The starting design is a 93-residue helical minibinder that lays its second helix across a SnoaL-like domain protein, with its third helix supporting one edge. All structures and binding effects described here come from computation, not experiment.

Target sequence: MPHPLDQFFAAWGRDDADAQGAAQRAALSAVLSPSCTYVDPNTPAPLAGAEAVIDYVSMFSTQMPGAAARVVTIDEHHGFARATVEFINNGAVMMRGQYFAELEGGTVSRLVGFTGMGDNL

Starting binder sequence: NRRERELRREIRRLFREIKRLKREIERELDEHDFGGKKPRFRRFLQFVDWIREYLESQDLDDMSEEELEEMVAVLRALAEALRRLLRFLRRHA

Structure prediction before any mutation:
């Protein structure tokens, strides 16, 4: 069974057949707790609730067809995860970052994203 | 080599274009009422700017020709997304 973070970031990519994003929204809804929160350096305040997070991802896909994300590595213990993530456009990496997440019963309840690998190494 | 110099020049041009498009879009959003969609467009603009800042922090002299070509492709996609948004805003202003 795929890790919830793998499912979440895989859902950032919208299939050509899913032009309106219905399947994307369903996939995101399935892996996010209803009261989840999300923050990254470009959110002026935390996004609160699954619908806010889904809207954020949906806008990304609507404005950038062909853009996607994937998890490169995951390290997890006690319901906390650290993941290296790549944001991709047609196979080329646009950005790398790290996400820290809280997991609750197989869904994601909190996401915190950071730019880059955090070390300039 | 000549190819790498051409790619670096194109990358710098694309950064300038993305910054210009961002300013134009910000002006459209400031000057017109787009209802409840305005915050979503600003959020996308900030997301693009986040990617642009990340990419602009890279040392182009440390990149292979292949990496430079990939960066050009990404920057062109960002610019096209911004051009699409600007055209949309101007049609619906």
């Amino acid at each position: 069974m795929p890790h919830p973070l793998d499912q979440f970031f895989a859902a950032w990519g919208r299939d050509d057949a899913d032009a309106q994003g219905a399947a994307q929204r369903a996939a995101l809804s399935a892996v996010l707790s209803p009261s989840c929160t999300y923050v990254d350096p470009n959110t002026p305040a935390p996004l609160a609730g699954a619908e806010a997070v889904i809207d954020y991802v949906s806008m990304f896909s609507t404005q950038m067809p062909g853009a996607a994300a994937r998890v490169v590595t995951i390290d997890e213990h006690h319901g906390f995860a650290r993941a290296t993530v790549e944001f991709i456009n047609n196979g080329a990496v646009m950005m790398r970052g790290q996400y820290f997440a809280e997991l609750e019963g197989g869904t994601v309840s909190r996401l915190v994203g950071f730019t880059g690998m955090g070390d300039n190494l | 080599n000549r190819r790498e110099r051409e790619l670096r020049r194109e990358i710098r041009r694309l950064f300038r274009e993305i910054k210009r498009l961002k300013r134009e879009i910000e002006r459209e959003l400031d000057e017109h009422d787009f209802g409840g969609k305005k915050p979503r467009f600003r959020r996308f603009l900030q997301f693009v700017d986040w990617i642009r800042e990340y990419l602009e922090s890279q040392d182009l002299d440390d990149m292979s020709e292949e990496e430079l070509e990939e960066m050009v492709a990404v920057l062109r996609a960002l610019a096209e997304a911004l051009r699409r948004l600007l055209r949309f805003l101007r049609r619906h202003a």

On the binder's second helix, R40, F41 and F44 surround target M59, F47 meets target W12, Y56 and F60, and W50, I51 and Y54 cover the strand bearing target M95. This design is the first reference, and each variant is made from and compared with the current reference.

The F47->N and I51->E mutations severely compromise predicted affinity. In the reference, F47 sits among the target's aromatic rings and I51 lies on target M94 and M95. The variant has no reliable pose, plausibly because a short amide and a carboxylate cover this nonpolar surface poorly.

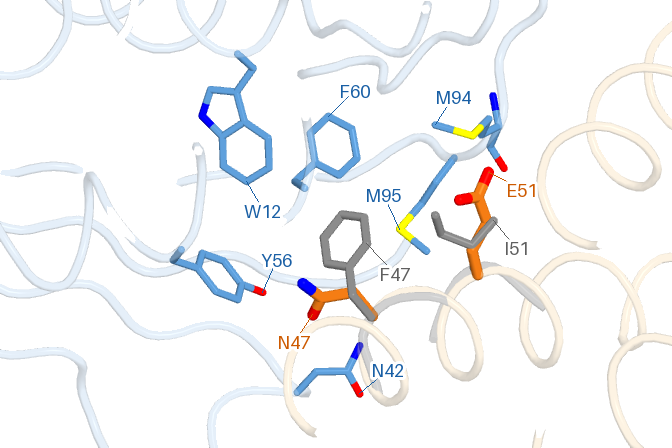
F47->N and I51->E overlaid on the reference pose near target F60 and M94, with old side chains gray, new ones orange and target residues blue. The close-ups each come from a single predicted structure, whose polar contacts are dashed; the text counts only contacts that most of the models share.

For F41->P with R84->G, the computed verdict is strongly detrimental. F41 normally touches target M59, and R84 hydrogen-bonds to the backbone of target Q63. Glycine lacks the side chain for that bond, and both replacements tend to destabilize helices.

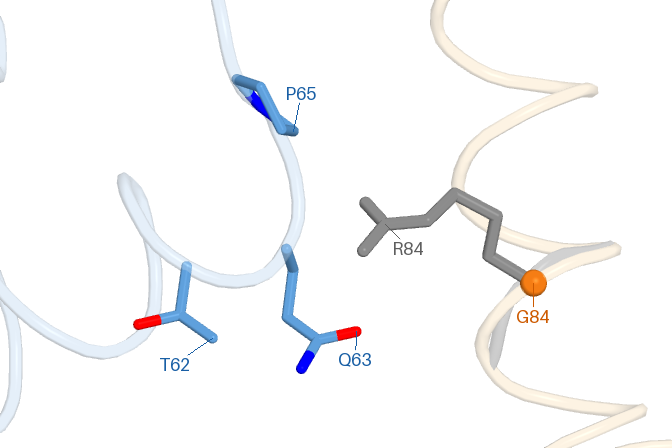
R84->G overlaid on the reference pose near target Q63 and P65.

Y54->S with E70->V yields a much looser binder in the model. The Y54 ring spans target M94, M95, R96 and T115, while E70 rests on target A92. Serine is probably too small to cover these strands, although its effect is not isolated.

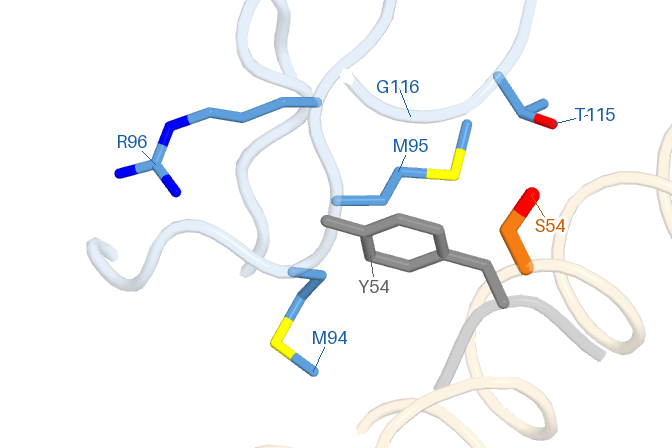
Y54->S beside target M95, R96 and T115.

The F47->Y and E70->S mutations sharply reduce expected affinity. Tyrosine brings a hydroxyl to the ring that faces target W12, Y56 and F60, and serine shortens the side chain on target A92. The hydroxyl may be hard to accommodate, but no dependable pose confirms this.

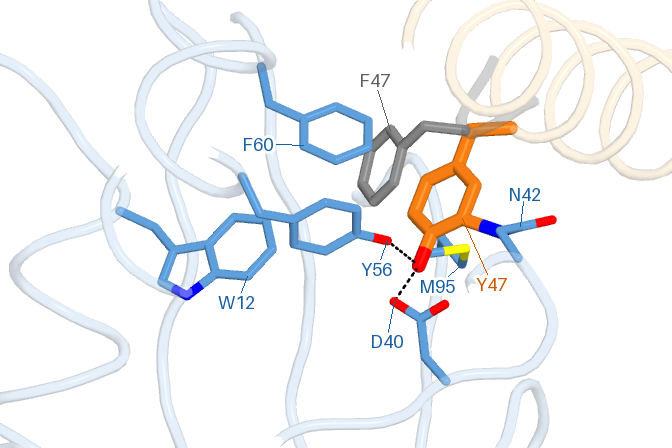
F47->Y among target W12, Y56 and F60.

The R40->H and F47->W variant is predicted to be inconsequential and is not retained. Histidine only grazes target M59, which arginine lay against. Tryptophan keeps target F60 but exchanges target W12 and Y56 for M64 and M94, so new nonpolar contacts may offset those lost.

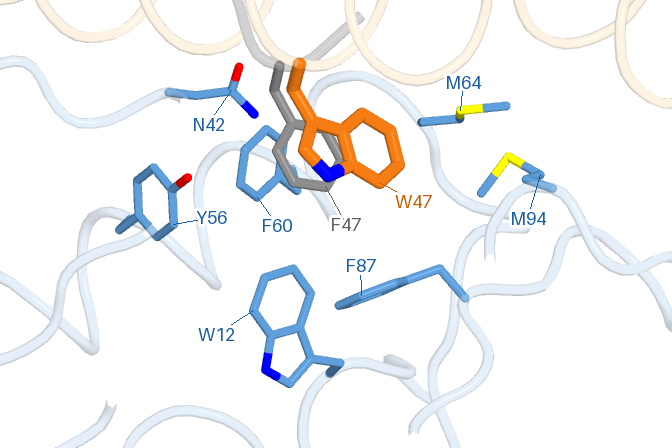
F47->W near target F60, M64 and M94.

Applying L78->F and L85->F gives far weaker modelled binding. On the third helix, L78 fits against target M64 and L85 just reaches target Q63. The larger rings may crowd this edge or disturb the packing between the binder's own helices.

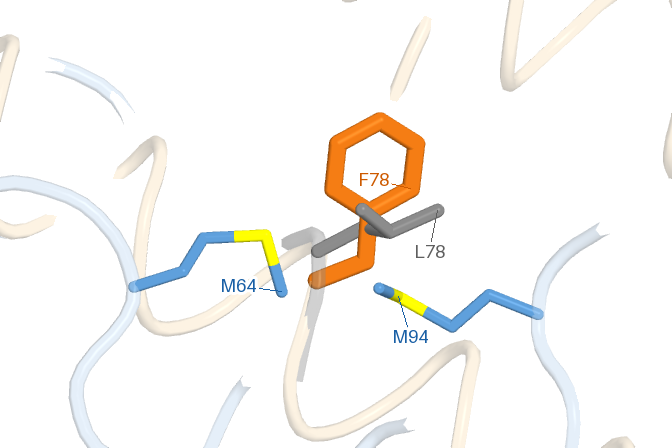
L78->F overlaid on the reference pose near target M64 and M94.

The F44->D and R84->D mutations greatly lower predicted affinity. F44 ordinarily covers target M59, Q63 and M64, where a buried charge would probably be costly. Aspartate also cannot replace R84 as a hydrogen-bond donor to the backbone of target Q63.

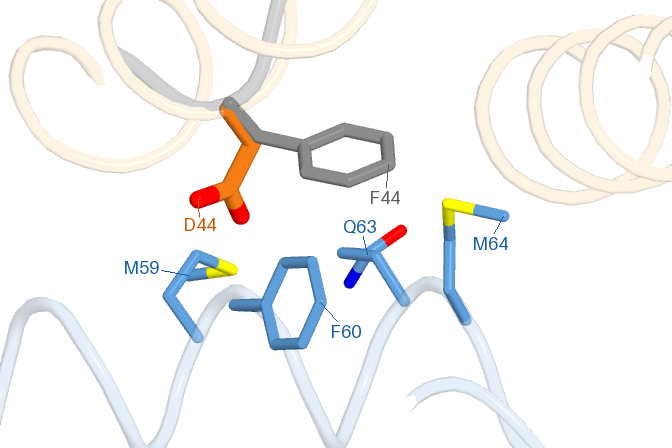
F44->D overlaid on the reference pose near target M59, Q63 and M64.

For Y54->M with L55->I, the predicted effect is highly detrimental. Y54 lies across target M94 through R96, while binder L55 only brushes target M94. Methionine preserves nonpolar character, so the ring's flat shape may matter, though a β-branched isoleucine could also strain the helix.

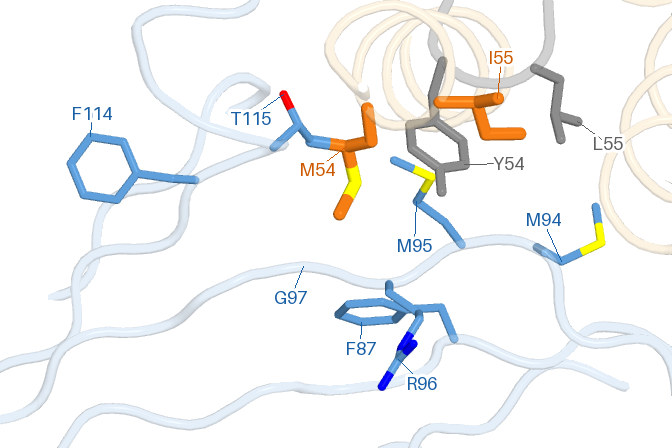
Y54->M and L55->I beside target M94, M95 and R96.

R40->W with L78->V is expected to yield a much looser binder. The original side chains contact target M59 and M64, respectively. Tryptophan may be too bulky or valine too short, and without a credible pose these explanations cannot be separated.

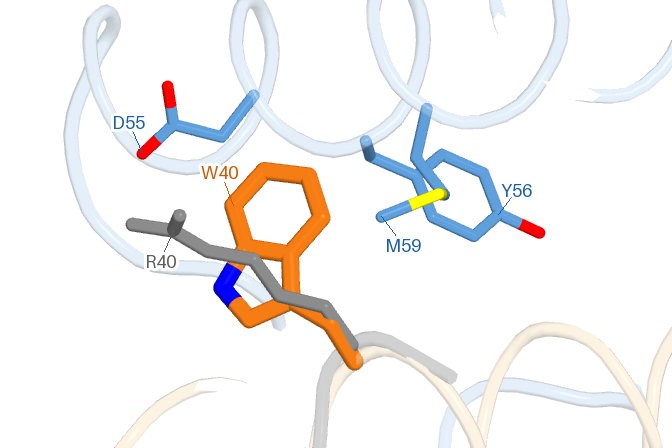
R40->W overlaid on the reference pose near target D55 and M59.

The R43->M and Q46->R mutations boost predicted affinity, and this variant becomes the reference. Methionine retains the contact with target Y56 and adds target P44 and M59. Where glutamine simply touched target N42, R46 hydrogen-bonds to its backbone and leans on target P44. The binder's F47 backbone also gains a hydrogen bond to N42, suggesting that the pair secures this target loop.

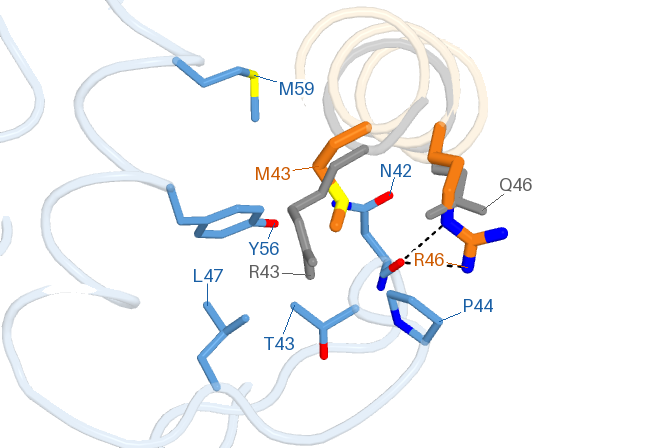
R43->M and Q46->R near target N42, P44 and Y56.

For F47->Q with W50->T, the computed verdict is strongly beneficial, and both are carried forward. Q47 gives up target W12 and the backbone bond to target N42, but stays against target N42 and F60 and hydrogen-bonds to target Y56. T50 releases target D40 and P41, keeps target M95, and moves its hydrogen bond from target T115 to N42.

Elsewhere, binder F44 and I51 now reach target F60, and R40 forms a salt bridge with target D55. The smaller side chains may let the helix settle closer while satisfying their polar groups, though neither can be credited alone.

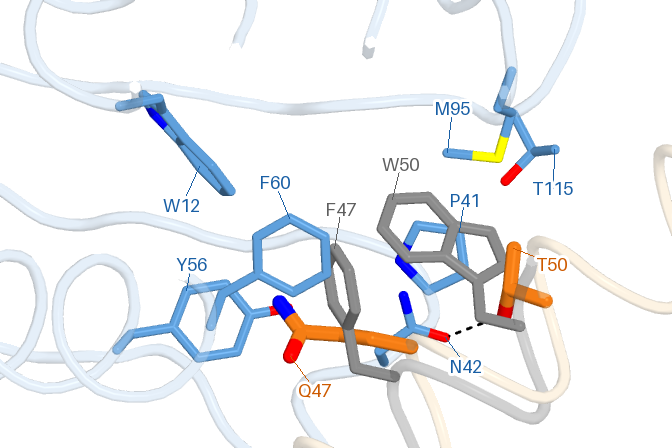
F47->Q and W50->T near target N42, Y56 and T115.

I51->D with S57->D gives a far weaker predicted binder. I51 now lies against target F60, M94 and M95, whereas S57 has no persistent target contact. Placing a charge in that hydrophobic patch is the likelier cause.

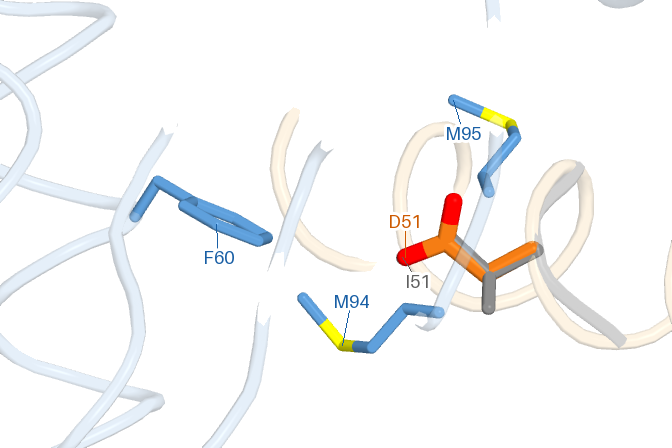
I51->D overlaid on the reference pose near target F60, M94 and M95.

The T50->Y and L55->P mutations severely compromise modelled affinity. Tyrosine replaces the threonine that hydrogen-bonds to target N42. Binder L55 has little contact with target M94, but proline there could distort the main binding helix, so either change may be responsible.

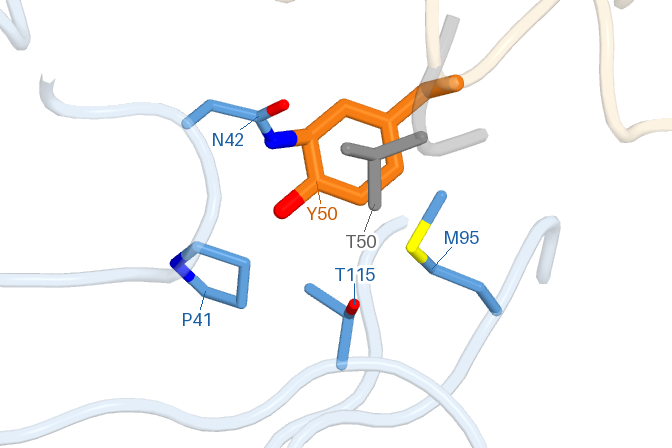
T50->Y beside target N42, M95 and T115.

The M43->A and E70->S variant is predicted to be detrimental. M43 reaches target T43, P44, L47 and Y56 in the reference, and alanine keeps only Y56. S70 scarcely reaches target A92, and binder V74 and A81 lose target A92 and M64, respectively. Gains elsewhere, including a hydrogen bond from binder Y54 to target R96, apparently do not compensate.

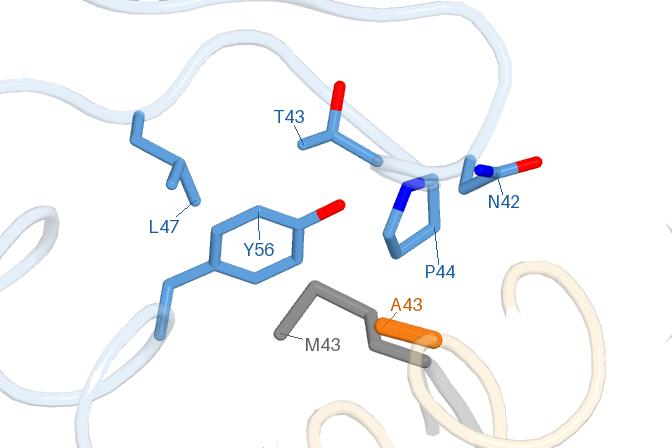
M43->A near target P44, L47 and Y56.

Applying F41->Y and A81->N yields much looser computed binding. F41 and A81 rest on target M59 and M64, respectively. Both mutations add polar groups beside methionines, and asparagine may also overfill the space that alanine occupies.

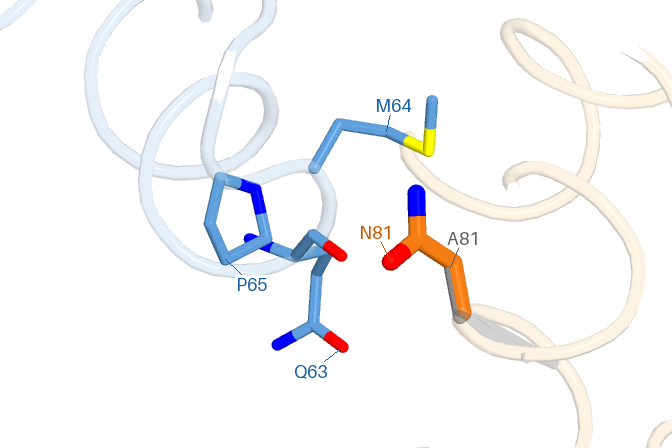
A81->N overlaid on the reference pose near target Q63, M64 and P65.

The F44->P and V74->F mutations sharply lower expected affinity. Proline removes the ring covering target F60, Q63 and M64 and probably kinks the helix. Phenylalanine may be too large for the place valine holds against target A92 and M94.

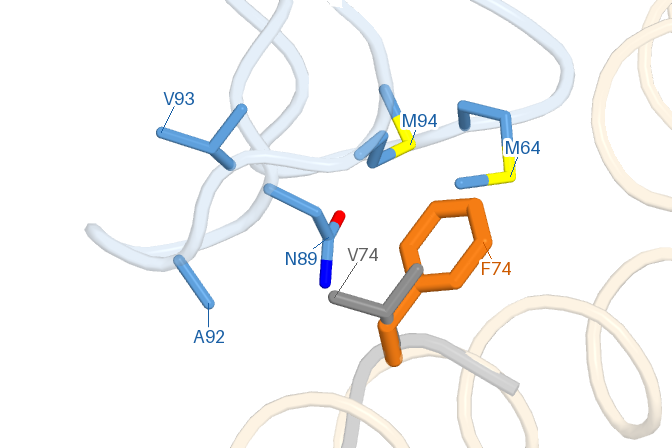
V74->F overlaid on the reference pose near target A92 and M94.

For M43->L with A77->S, the modelled verdict is detrimental. Leucine keeps target Y56 but trades target T43, P44 and L47 for N42 and M59. Serine hydrogen-bonds to target N89, which alanine only skimmed, yet binder R40 loses its salt bridge and F41 leaves target M59. Unbranched methionine may reach the loop better.

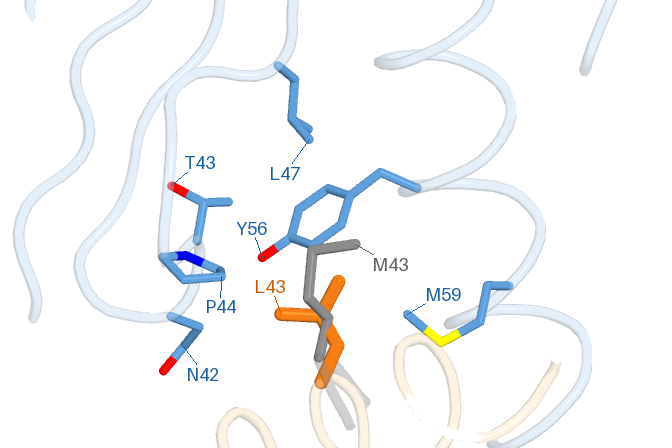
M43->L near target P44, Y56 and M59.

R40->L with M71->T yields a tighter predicted binder, which becomes the reference. Leucine forgoes the salt bridge but remains against target D55 and adds target M59. Binder position 71 makes no lasting target contact before or after, so nonpolar packing by L40 is the more evident explanation, though an indirect effect of T71 is possible.

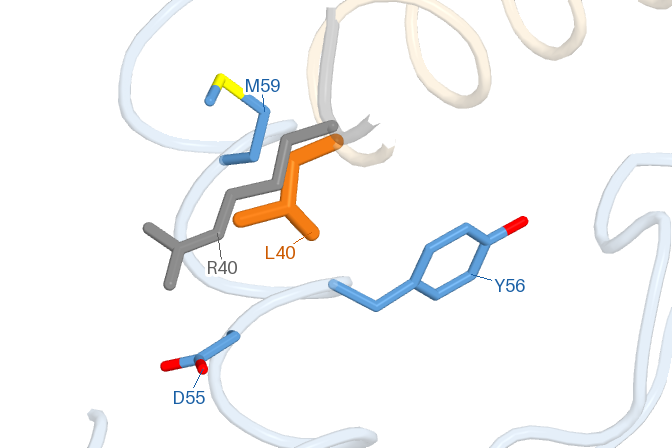
R40->L beside target D55, Y56 and M59.

The L40->I and Q47->Y mutations greatly compromise predicted affinity. Isoleucine keeps leucine's contacts and adds target Y56. Tyrosine loses target N42 and the hydrogen bond to Y56, meeting target F60, M64 and M95. Binder T50, I51 and Y54 lose target T115, F60 and M95, respectively, suggesting that the ring displaces the helix despite some new contacts.

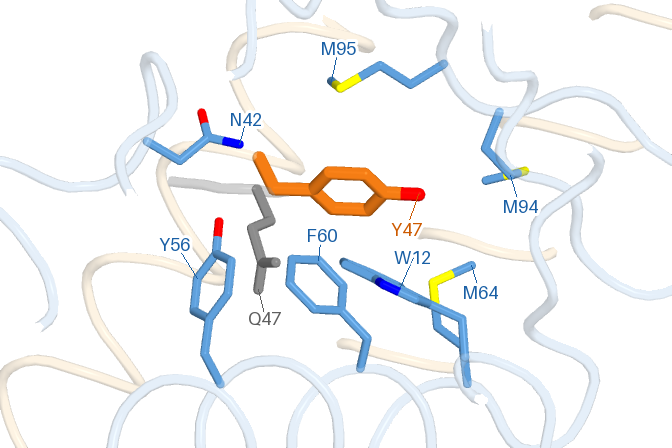
Q47->Y among target Y56, F60, M64 and M95.

The best design carries R40->L, R43->M, Q46->R, F47->Q, W50->T and M71->T, and is predicted to bind far better than the start.

Final binder sequence: NRRERELRREIRRLFREIKRLKREIERELDEHDFGGKKPLFRMFLRQVDTIREYLESQDLDDMSEEELEETVAVLRALAEALRRLLRFLRRHA

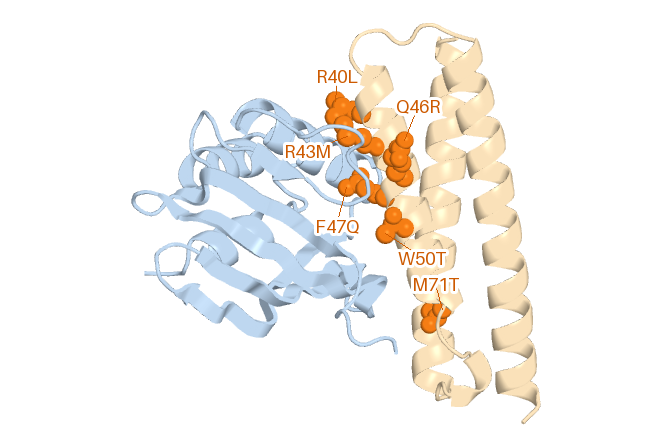
The final complex, with the target pale blue, the binder pale orange and side chains that differ from the start as orange spheres.

The predictions favor a binding helix with a compact polar center and nonpolar flanks. At the center, binder Q47 and T50 hydrogen-bond to target Y56 and N42, while the long side chains of M43 and R46 follow the loop around target P44. On one flank, hydrophobic L40, F41 and F44 cover target M59, F60 and M64. On the other, aliphatic I51 and aromatic Y54 cover target M94 through R96. The third helix contributes E70 beside target A92, modest nonpolar side chains at 74, 78 and 81, and a hydrogen-bond donor at 84.

Because the mutations come in pairs, individual preferences remain inferences. The predictions disfavor acidic residues at binder positions 44 and 51, tyrosine at 47, shorter or branched side chains at 43, loss of the ring at 54, added bulk along the third helix, and proline within the second.